# Nanobody mutants against a DUF7344 domain protein

The starting design is a 112-residue nanobody (VHH), modelled against the helices and C-terminal tail of a DUF7344 domain-containing protein from Haladaptatus sp. W1.

Target: MNDGEHQHEAGEDTLSTAELHAVLMSEERRQVLQFFLERDESVATMNEVANHLAAPDGGFEEPERAKMALHHALLPKLADTGVLEYDSQSNRTRYRGHKRLEALLSVTSVA

Starting design: EVQLVESGGGLVQAGGSLRLSCVASGIISSDDAMAWYRQPPGNERDWVATILDDITIYADSVKGRFTVSRDNAKNTLYLQMNSLEPEDTATYYCWDNDRKIWGQGTLVTVSS

Predicted complex (target, then binder):
């Protein structure tokens, strides 16, 4: 799996154990991160992430509610930890990757 | 080659507690992500809890009631299950993420 940008910048882990726990406790934050793990591209628009969250097995019934949660809560929180970057002017996100985070998330979707 | 064997399942009344064990036949390191899954009768296998190092995460349905832990000296993963509900009835499996192997499962039945 490839794109014109490199894959996630793996191997860098600047999050403390407490920060990893806090990020991963929320099912909604896990779903945002899973979106990036299921694709090759590290960059996505807020619309793309919102549509993932509003899919039939997602936590939101419609994309507009997901967009509001992403803009006001989910993306700012994830960006504060450095796990992703969020540009609210362009409504774009860039997933940075974290080795331990990805290991923990992959285990939640094995079945 | 490593094998995982779960034990500790059984019949328990709602509100009760059980502790499940998963013994590995080889060394489990703290940087090996391990997990508990469960498969209710006639349903898909659902994720329950994960441990990596000292980080634990839980499915929303069990948060606050279940605790995953590990004893590396014994190569054993544990699941402490409290405040059990009939909806917790399932076969419980452990999963070793590095080796990509499942245990054989242990049945938990919670009666109302």
């Amino acid at each position: 799996m490839n794109d014109g940008e490199h894959q996630h910048e793996a191997g860098e882990d600047t999050l403390s154990t407490a920060e990893l726990h806090a990020v991963l406790m929320s099912e909604e934050r896990r779903q945002v991160l899973q979106f990036f793990l299921e694709r090759d591209e590290s960059v996505a628009t807020m619309n793309e992430v919102a549509n993932h969250l509003a899919a039939p097995d997602g936590g939101f019934e419609e994309p507009e509610r997901a967009k509001m949660a992403l803009h006001h809560a989910l993306l700012p929180k994830l960006a504060d930890t450095g796990v992703l970057e969020y540009d609210s002017q362009s409504n774009r996100t860039r997933y940075r990757g974290h080795k331990r985070l990805e290991a923990l998330l992959s285990v939640t979707s094995v079945a | 080659e490593v094998q995982l064997v779960e034990s500790g399942g059984g019949l328990v009344q709602a509100g009760g507690s059980l502790r499940l064990s998963c013994v590995a036949s080889g060394i489990i390191s703290s940087d090996d992500a391990m997990a508990w899954y469960r498969q209710p009768p006639g349903n898909e296998r659902d994720w329950v809890a994960t441990i990596l190092d000292d980080i634990t995460i839980y499915a929303d349905s069990v948060k606050g009631r279940f605790t995953v832990s590990r004893d590396n000296a014994k190569n054993t993963l544990y699941l402490q299950m409290n405040s059990l509900e009939p909806e917790d009835t399932a076969t419980y499996y452990c999963w070793d993420n590095d080796r990509k192997i499942w245990g054989q499962g242990t049945l938990v039945t919670v009666s109302s």

Every structure here is computed, and every binding verdict is a prediction from a modelled interface, not a measurement. Numbering is sequential along each chain, with no antibody scheme.

In the binder's CDR2, T50 rests on target V107, L52 on R100 and L104, I55 on T17, L20 and L104, and I57 on L24. Binder D53 forms a salt bridge with target R100. Framework Y37 hydrogen-bonds to the target backbone at V107, S109 and V110, while W47 lies against R30 and T108. In CDR3, W95 meets target V110 and N97 meets V107.

## Mutant 1

D53->G + Y58->F + W95->E: predicted affinity is sharply down from the starting design, our current lead. No reliable pose emerges. Glycine cannot keep the salt bridge to target R100, and glutamate puts a charge where tryptophan covered target V110. Either could hurt, and the replacement of Y58, which only grazed target R30, is not separately tested.

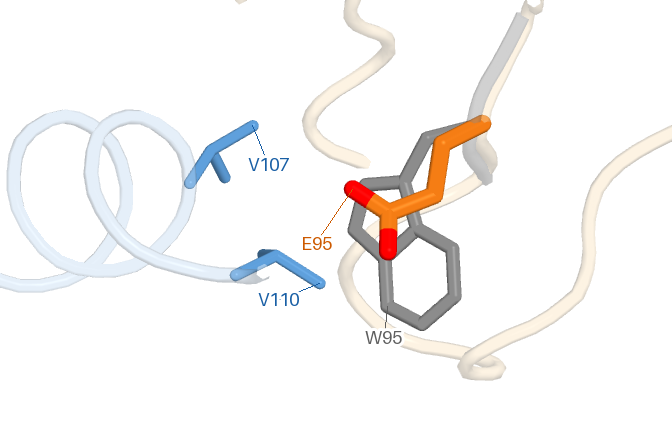
W95->E overlaid on the earlier pose near V107 and V110, with the old side chain gray, the new one orange and target residues blue. These views use one predicted model apiece and draw its polar contacts as dashes; a bond that most other predictions lack is treated as absent in the text.

## Mutant 2

The L52->Y + I57->L mutant is predicted to associate with the target more readily, and becomes the current lead. Y52 keeps the contact with target L104 but drops R100, while L57 stays on L24. The new shapes may fit this nonpolar surface better, though the contacts show no obvious gain.

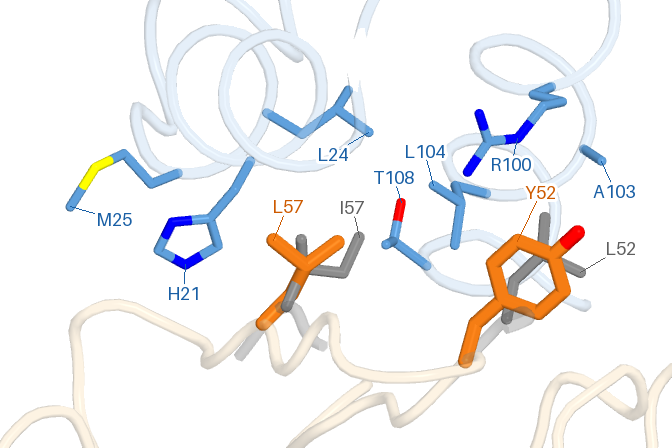
L52->Y + I57->L with target L24, R100 and L104.

## Mutant 3

When T50->R + D54->F + L57->Y is introduced, the modelled complex is far weaker. Its pose is uncertain. Arginine brings bulk and charge beside target V107, and tyrosine may crowd L24. Binder D54 only brushed target T17, but any of the three could contribute.

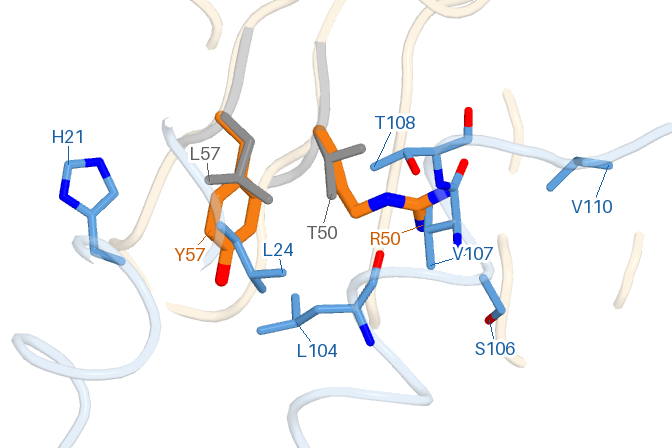
T50->R + L57->Y overlaid on the earlier pose near target L24 and V107.

## Mutant 4

Here Y52->L + I55->L + L57->I greatly lowers predicted binding. The binder finds no dependable placement. This is the starting sequence with only I55->L added, which suggests that leucine's different branching suits target T17 and L20 less well in that background.

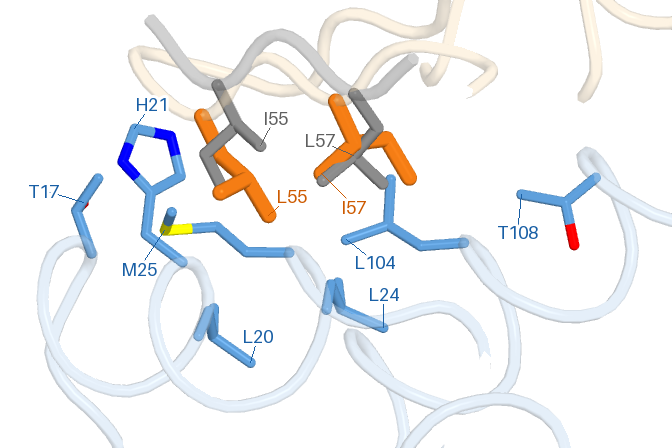
I55->L + L57->I with target T17, L20 and L24.

## Mutant 5

Owing to Y52->L + L57->I + N97->V, the modelled complex weakens severely. Again the pose is unresolved, and again just one residue differs from the start. Valine might seem a natural partner for target V107, but binder position 97 may need a polar or more flexible side chain.

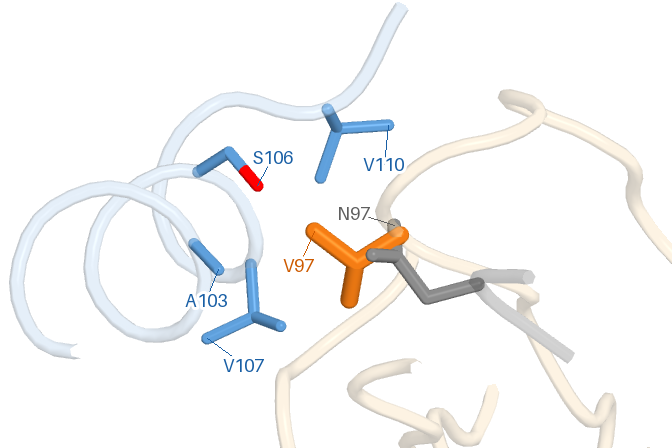
N97->V with target A103, S106, V107 and V110.

## Mutant 6

D32->S + Y52->L + L57->I: predicted affinity is down. Binder position 32 has no lasting target contact either way. L52 and I57 still meet target L104 and L24, but Y37 loses its hydrogen bond to target S109. The pose survives these two reversions, supporting the idea that I55->L and N97->V unsettle the previous two mutants.

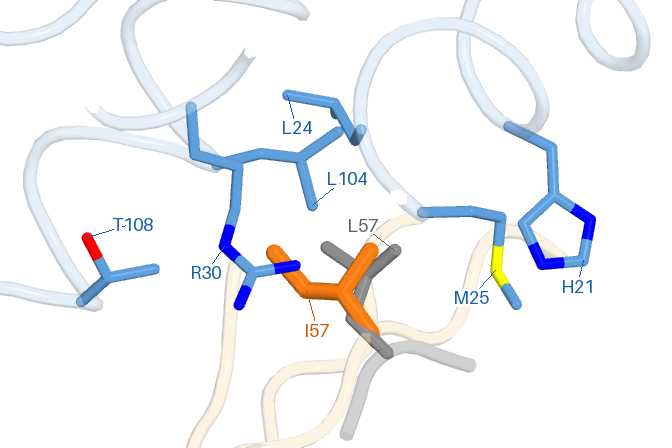
L57->I with target H21, L24 and M25.

## Mutant 7

The Y58->Q + N97->Q mutant is predicted to associate less readily than the current lead. Q97 stays on target V107 and adds a hydrogen bond to S106, and binder D54 gains one to T17. Q58 skims target R30 as tyrosine did. These contacts do not explain the decline.

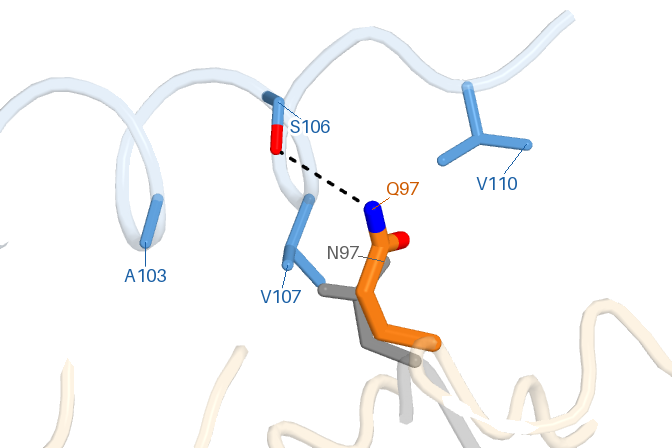
N97->Q with target S106 and V107.

## Mutant 8

When D53->E + D54->S is introduced, the modelled complex is tighter, and this mutant becomes the current lead. Binder D53 no longer held a steady contact, whereas the longer glutamate reaches target R100 for a salt bridge. S54, like aspartate, only brushes target T17, and binder I55 gains H21. Extra reach or one less negative charge could account for the gain.

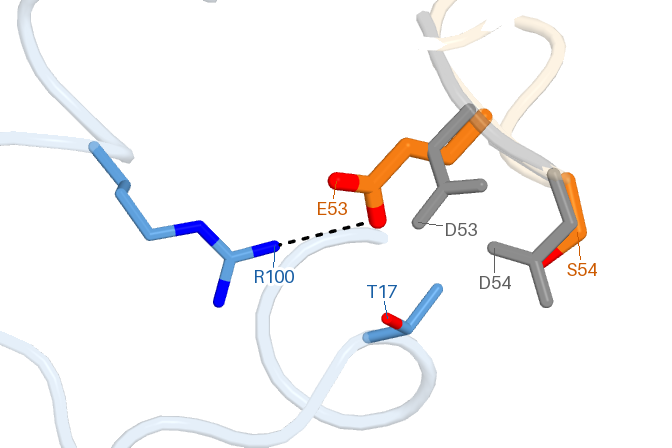
D53->E + D54->S with target T17 and R100.

## Mutant 9

Here I55->T + N97->S lowers predicted binding steeply. No credible pose remains. Isoleucine spanned target T17, L20, H21 and L104, a patch that the smaller, polar threonine probably covers poorly. Serine may also fall short of target V107.

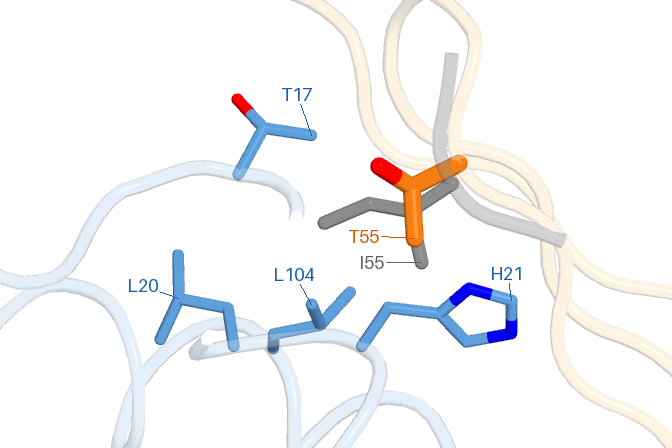
I55->T overlaid on the earlier pose near target T17, L20, H21 and L104.

## Mutant 10

Owing to T50->E + Y52->Q, the modelled complex weakens greatly. The binder cannot be placed with confidence. The old residues lay on target V107 and L104, and setting a charge and an amide against those hydrocarbon side chains is probably costly.

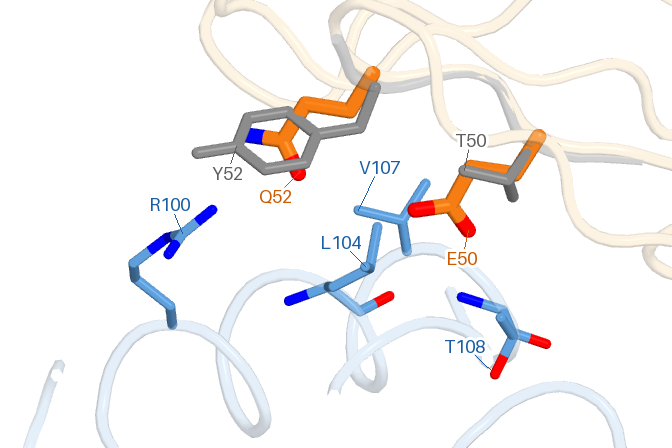
T50->E + Y52->Q overlaid on the earlier pose near target L104 and V107.

## Mutant 11

D31->I + A33->F + I55->F: predicted affinity is up, and all three replacements carry into the current lead. Where alanine scarcely reached target V107, F33 covers A103, L104 and V107. F55 keeps isoleucine's four partners with a broader surface, and position 31 stays clear of the target.

Binder Y37 and W47 now lie on target V107, and L57 adds M25, although Y37 lets go of S109 and V110. Fuller nonpolar coverage plausibly outweighs those lost backbone hydrogen bonds, but no replacement is tested alone.

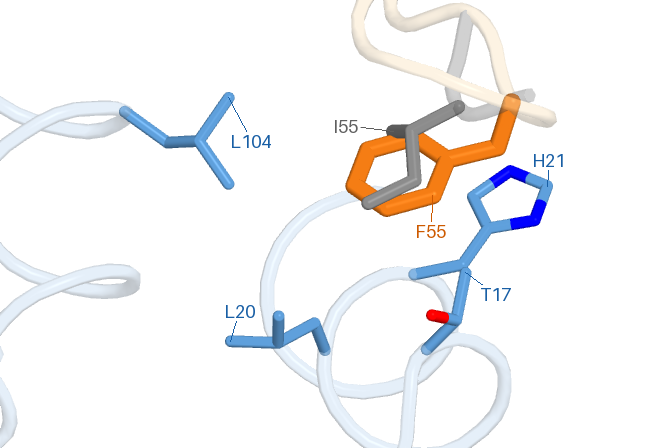
I55->F with target T17, L20, H21 and L104.

## Mutant 12

The Y52->L + E53->D + L57->I mutant is predicted to associate far less readily than the current lead. L52 touches target R100 as well as L104, and D53 restores a salt bridge to R100 that E53 had let slip. However, I57 keeps target L24 while losing M25, and binder D60 leaves E27. The salt bridge evidently cannot make up for the other changes.

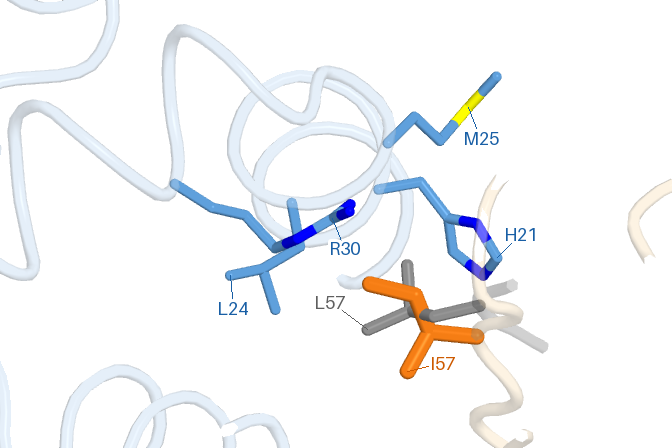
L57->I with target H21, L24 and M25.

## Mutant 13

When Y52->F + F55->Y is introduced, the modelled complex is much weaker. F52 adds target T17 and H21 to its L104 contact. Y55 keeps T17 and H21 but trades L20 and L104 for A18. Its hydroxyl may be unwelcome between the leucines, displacing the ring, though the loss of the hydroxyl at 52 could matter too.

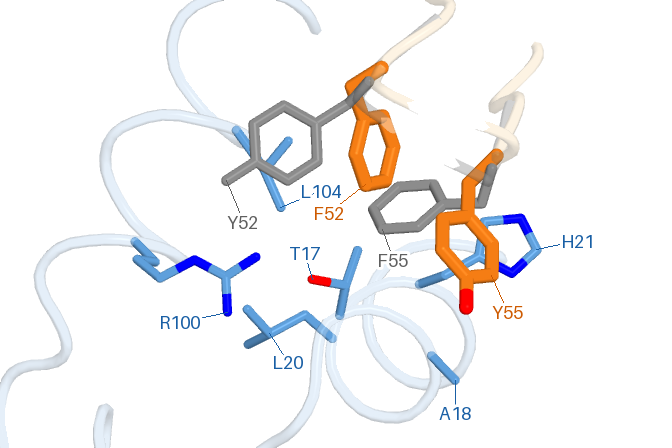
Y52->F + F55->Y with target T17, A18, L20, H21 and L104.

## Mutant 14

Here L57->M + Y58->R lowers predicted binding substantially. M57 keeps target L24 but exchanges M25 for L104. R58 loses tyrosine's faint touch on target R30, possibly through like-charge repulsion. Binder Y37 also slips off target V107 as T50 meets it, suggesting a wider shift.

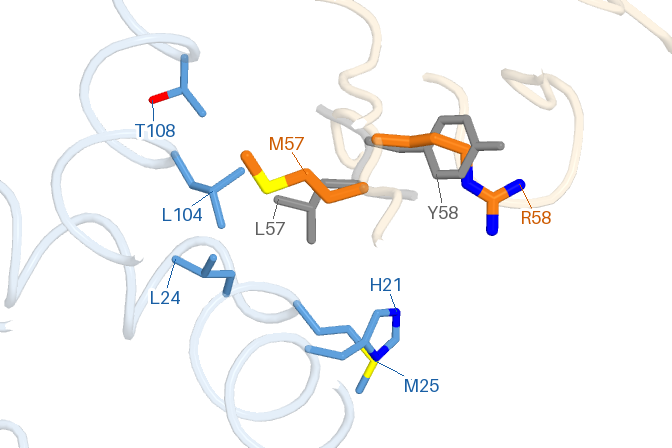
L57->M + Y58->R with target L24, M25 and L104.

## Mutant 15

Owing to F55->L + Y58->Q, the modelled complex weakens. Leucine keeps target T17, L20 and H21 but misses L104, and binder L57 loses M25. Q58 has no stable partner. Reduced coverage at 55 is a reasonable explanation, but Y58->Q also appears in the weaker mutant 7.

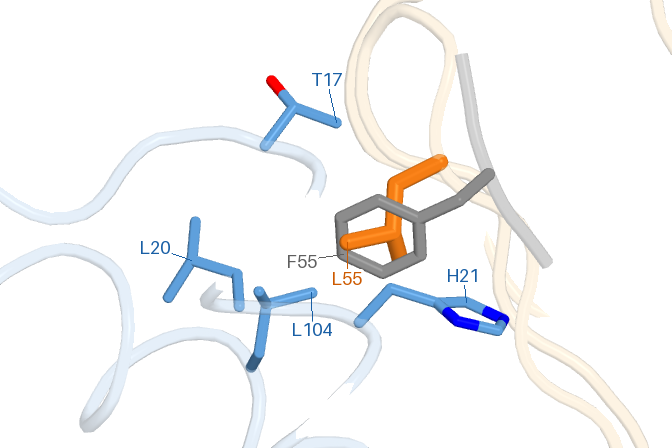
F55->L with target T17, L20, H21 and L104.

## Mutant 16

Y52->V + F55->K: predicted affinity is far down. The model settles on no trustworthy pose. Both rings that covered target L104 are gone, and lysine would bring a charge toward L20 and L104, which probably disrupts that packing.

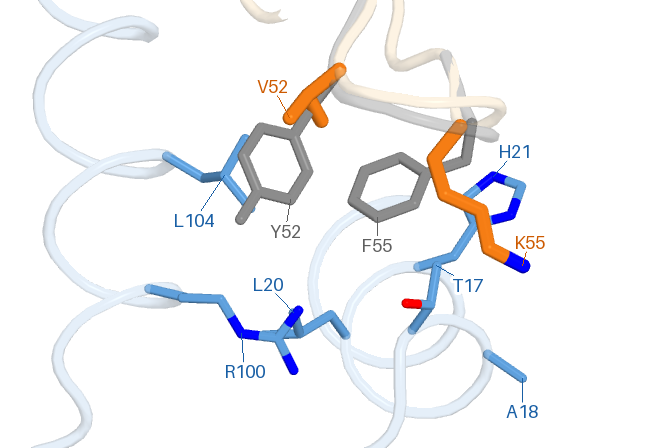
Y52->V + F55->K overlaid on the earlier pose near target L20, H21 and L104.

## Mutant 17

The Y52->P + S54->Y mutant is predicted to associate much less readily than the current lead. P52 still touches target L104, and Y54 leans on T17, which serine only grazed. Yet binder F55 loses L104, while Y37 and W47 lose their packing on V107. Proline may distort CDR2, and Y37's renewed hydrogen bonds to target S109 and V110 do not compensate.

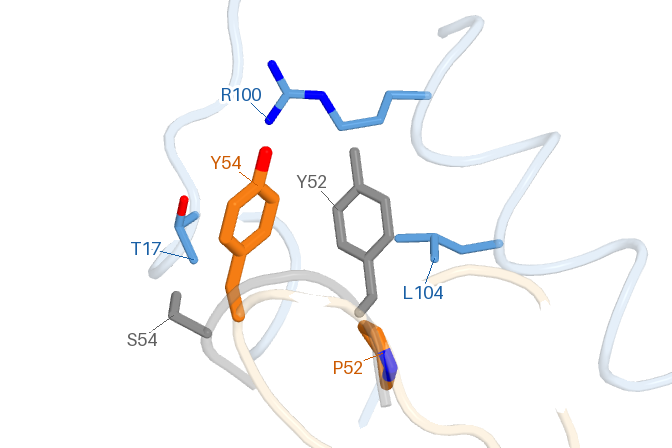
Y52->P + S54->Y with target T17, R100 and L104.

## The final design

Mutant 11 is the best overall, with a confidently modelled interface and far better predicted binding than the start. It carries D31->I + A33->F + L52->Y + D53->E + D54->S + I55->F + I57->L.

Final sequence: EVQLVESGGGLVQAGGSLRLSCVASGIISSIDFMAWYRQPPGNERDWVATIYESFTLYADSVKGRFTVSRDNAKNTLYLQMNSLEPEDTATYYCWDNDRKIWGQGTLVTVSS

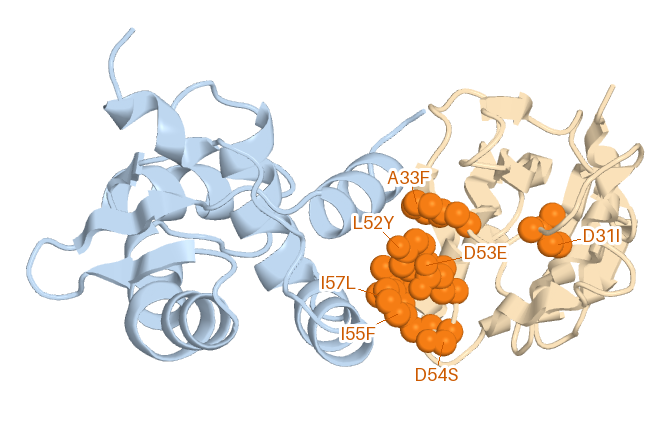
The whole final complex, with the target pale blue, the binder pale orange and side chains that differ from the start as orange spheres.

## What this target wants

The predictions favor broad nonpolar coverage of the target's helices. Binder F33 covers target A103, L104 and V107, Y52 rests on L104, F55 spans T17, L20, H21 and L104, and L57 meets L24 and M25. This points to aromatic rings at 33, 52 and 55 and leucine at 57, although these arrive in combinations.

Around that core, the favored design keeps binder Y37, W47 and polar N97 against target V107. Binder Y37, T56 and K63 supply hydrogen bonds at target V107, H21 and M25, respectively. A salt bridge to target R100 appears dispensable.

The predictions disfavor charge at binder position 50, smaller side chains at 52, polar groups or leucine at 55, and valine at 97. Every mutant replacing Y58 also fares worse, though always alongside other replacements. Added hydrogen bonds and salt bridges appear to count for less than preserving the packing on target L20, M25, L104 and V107.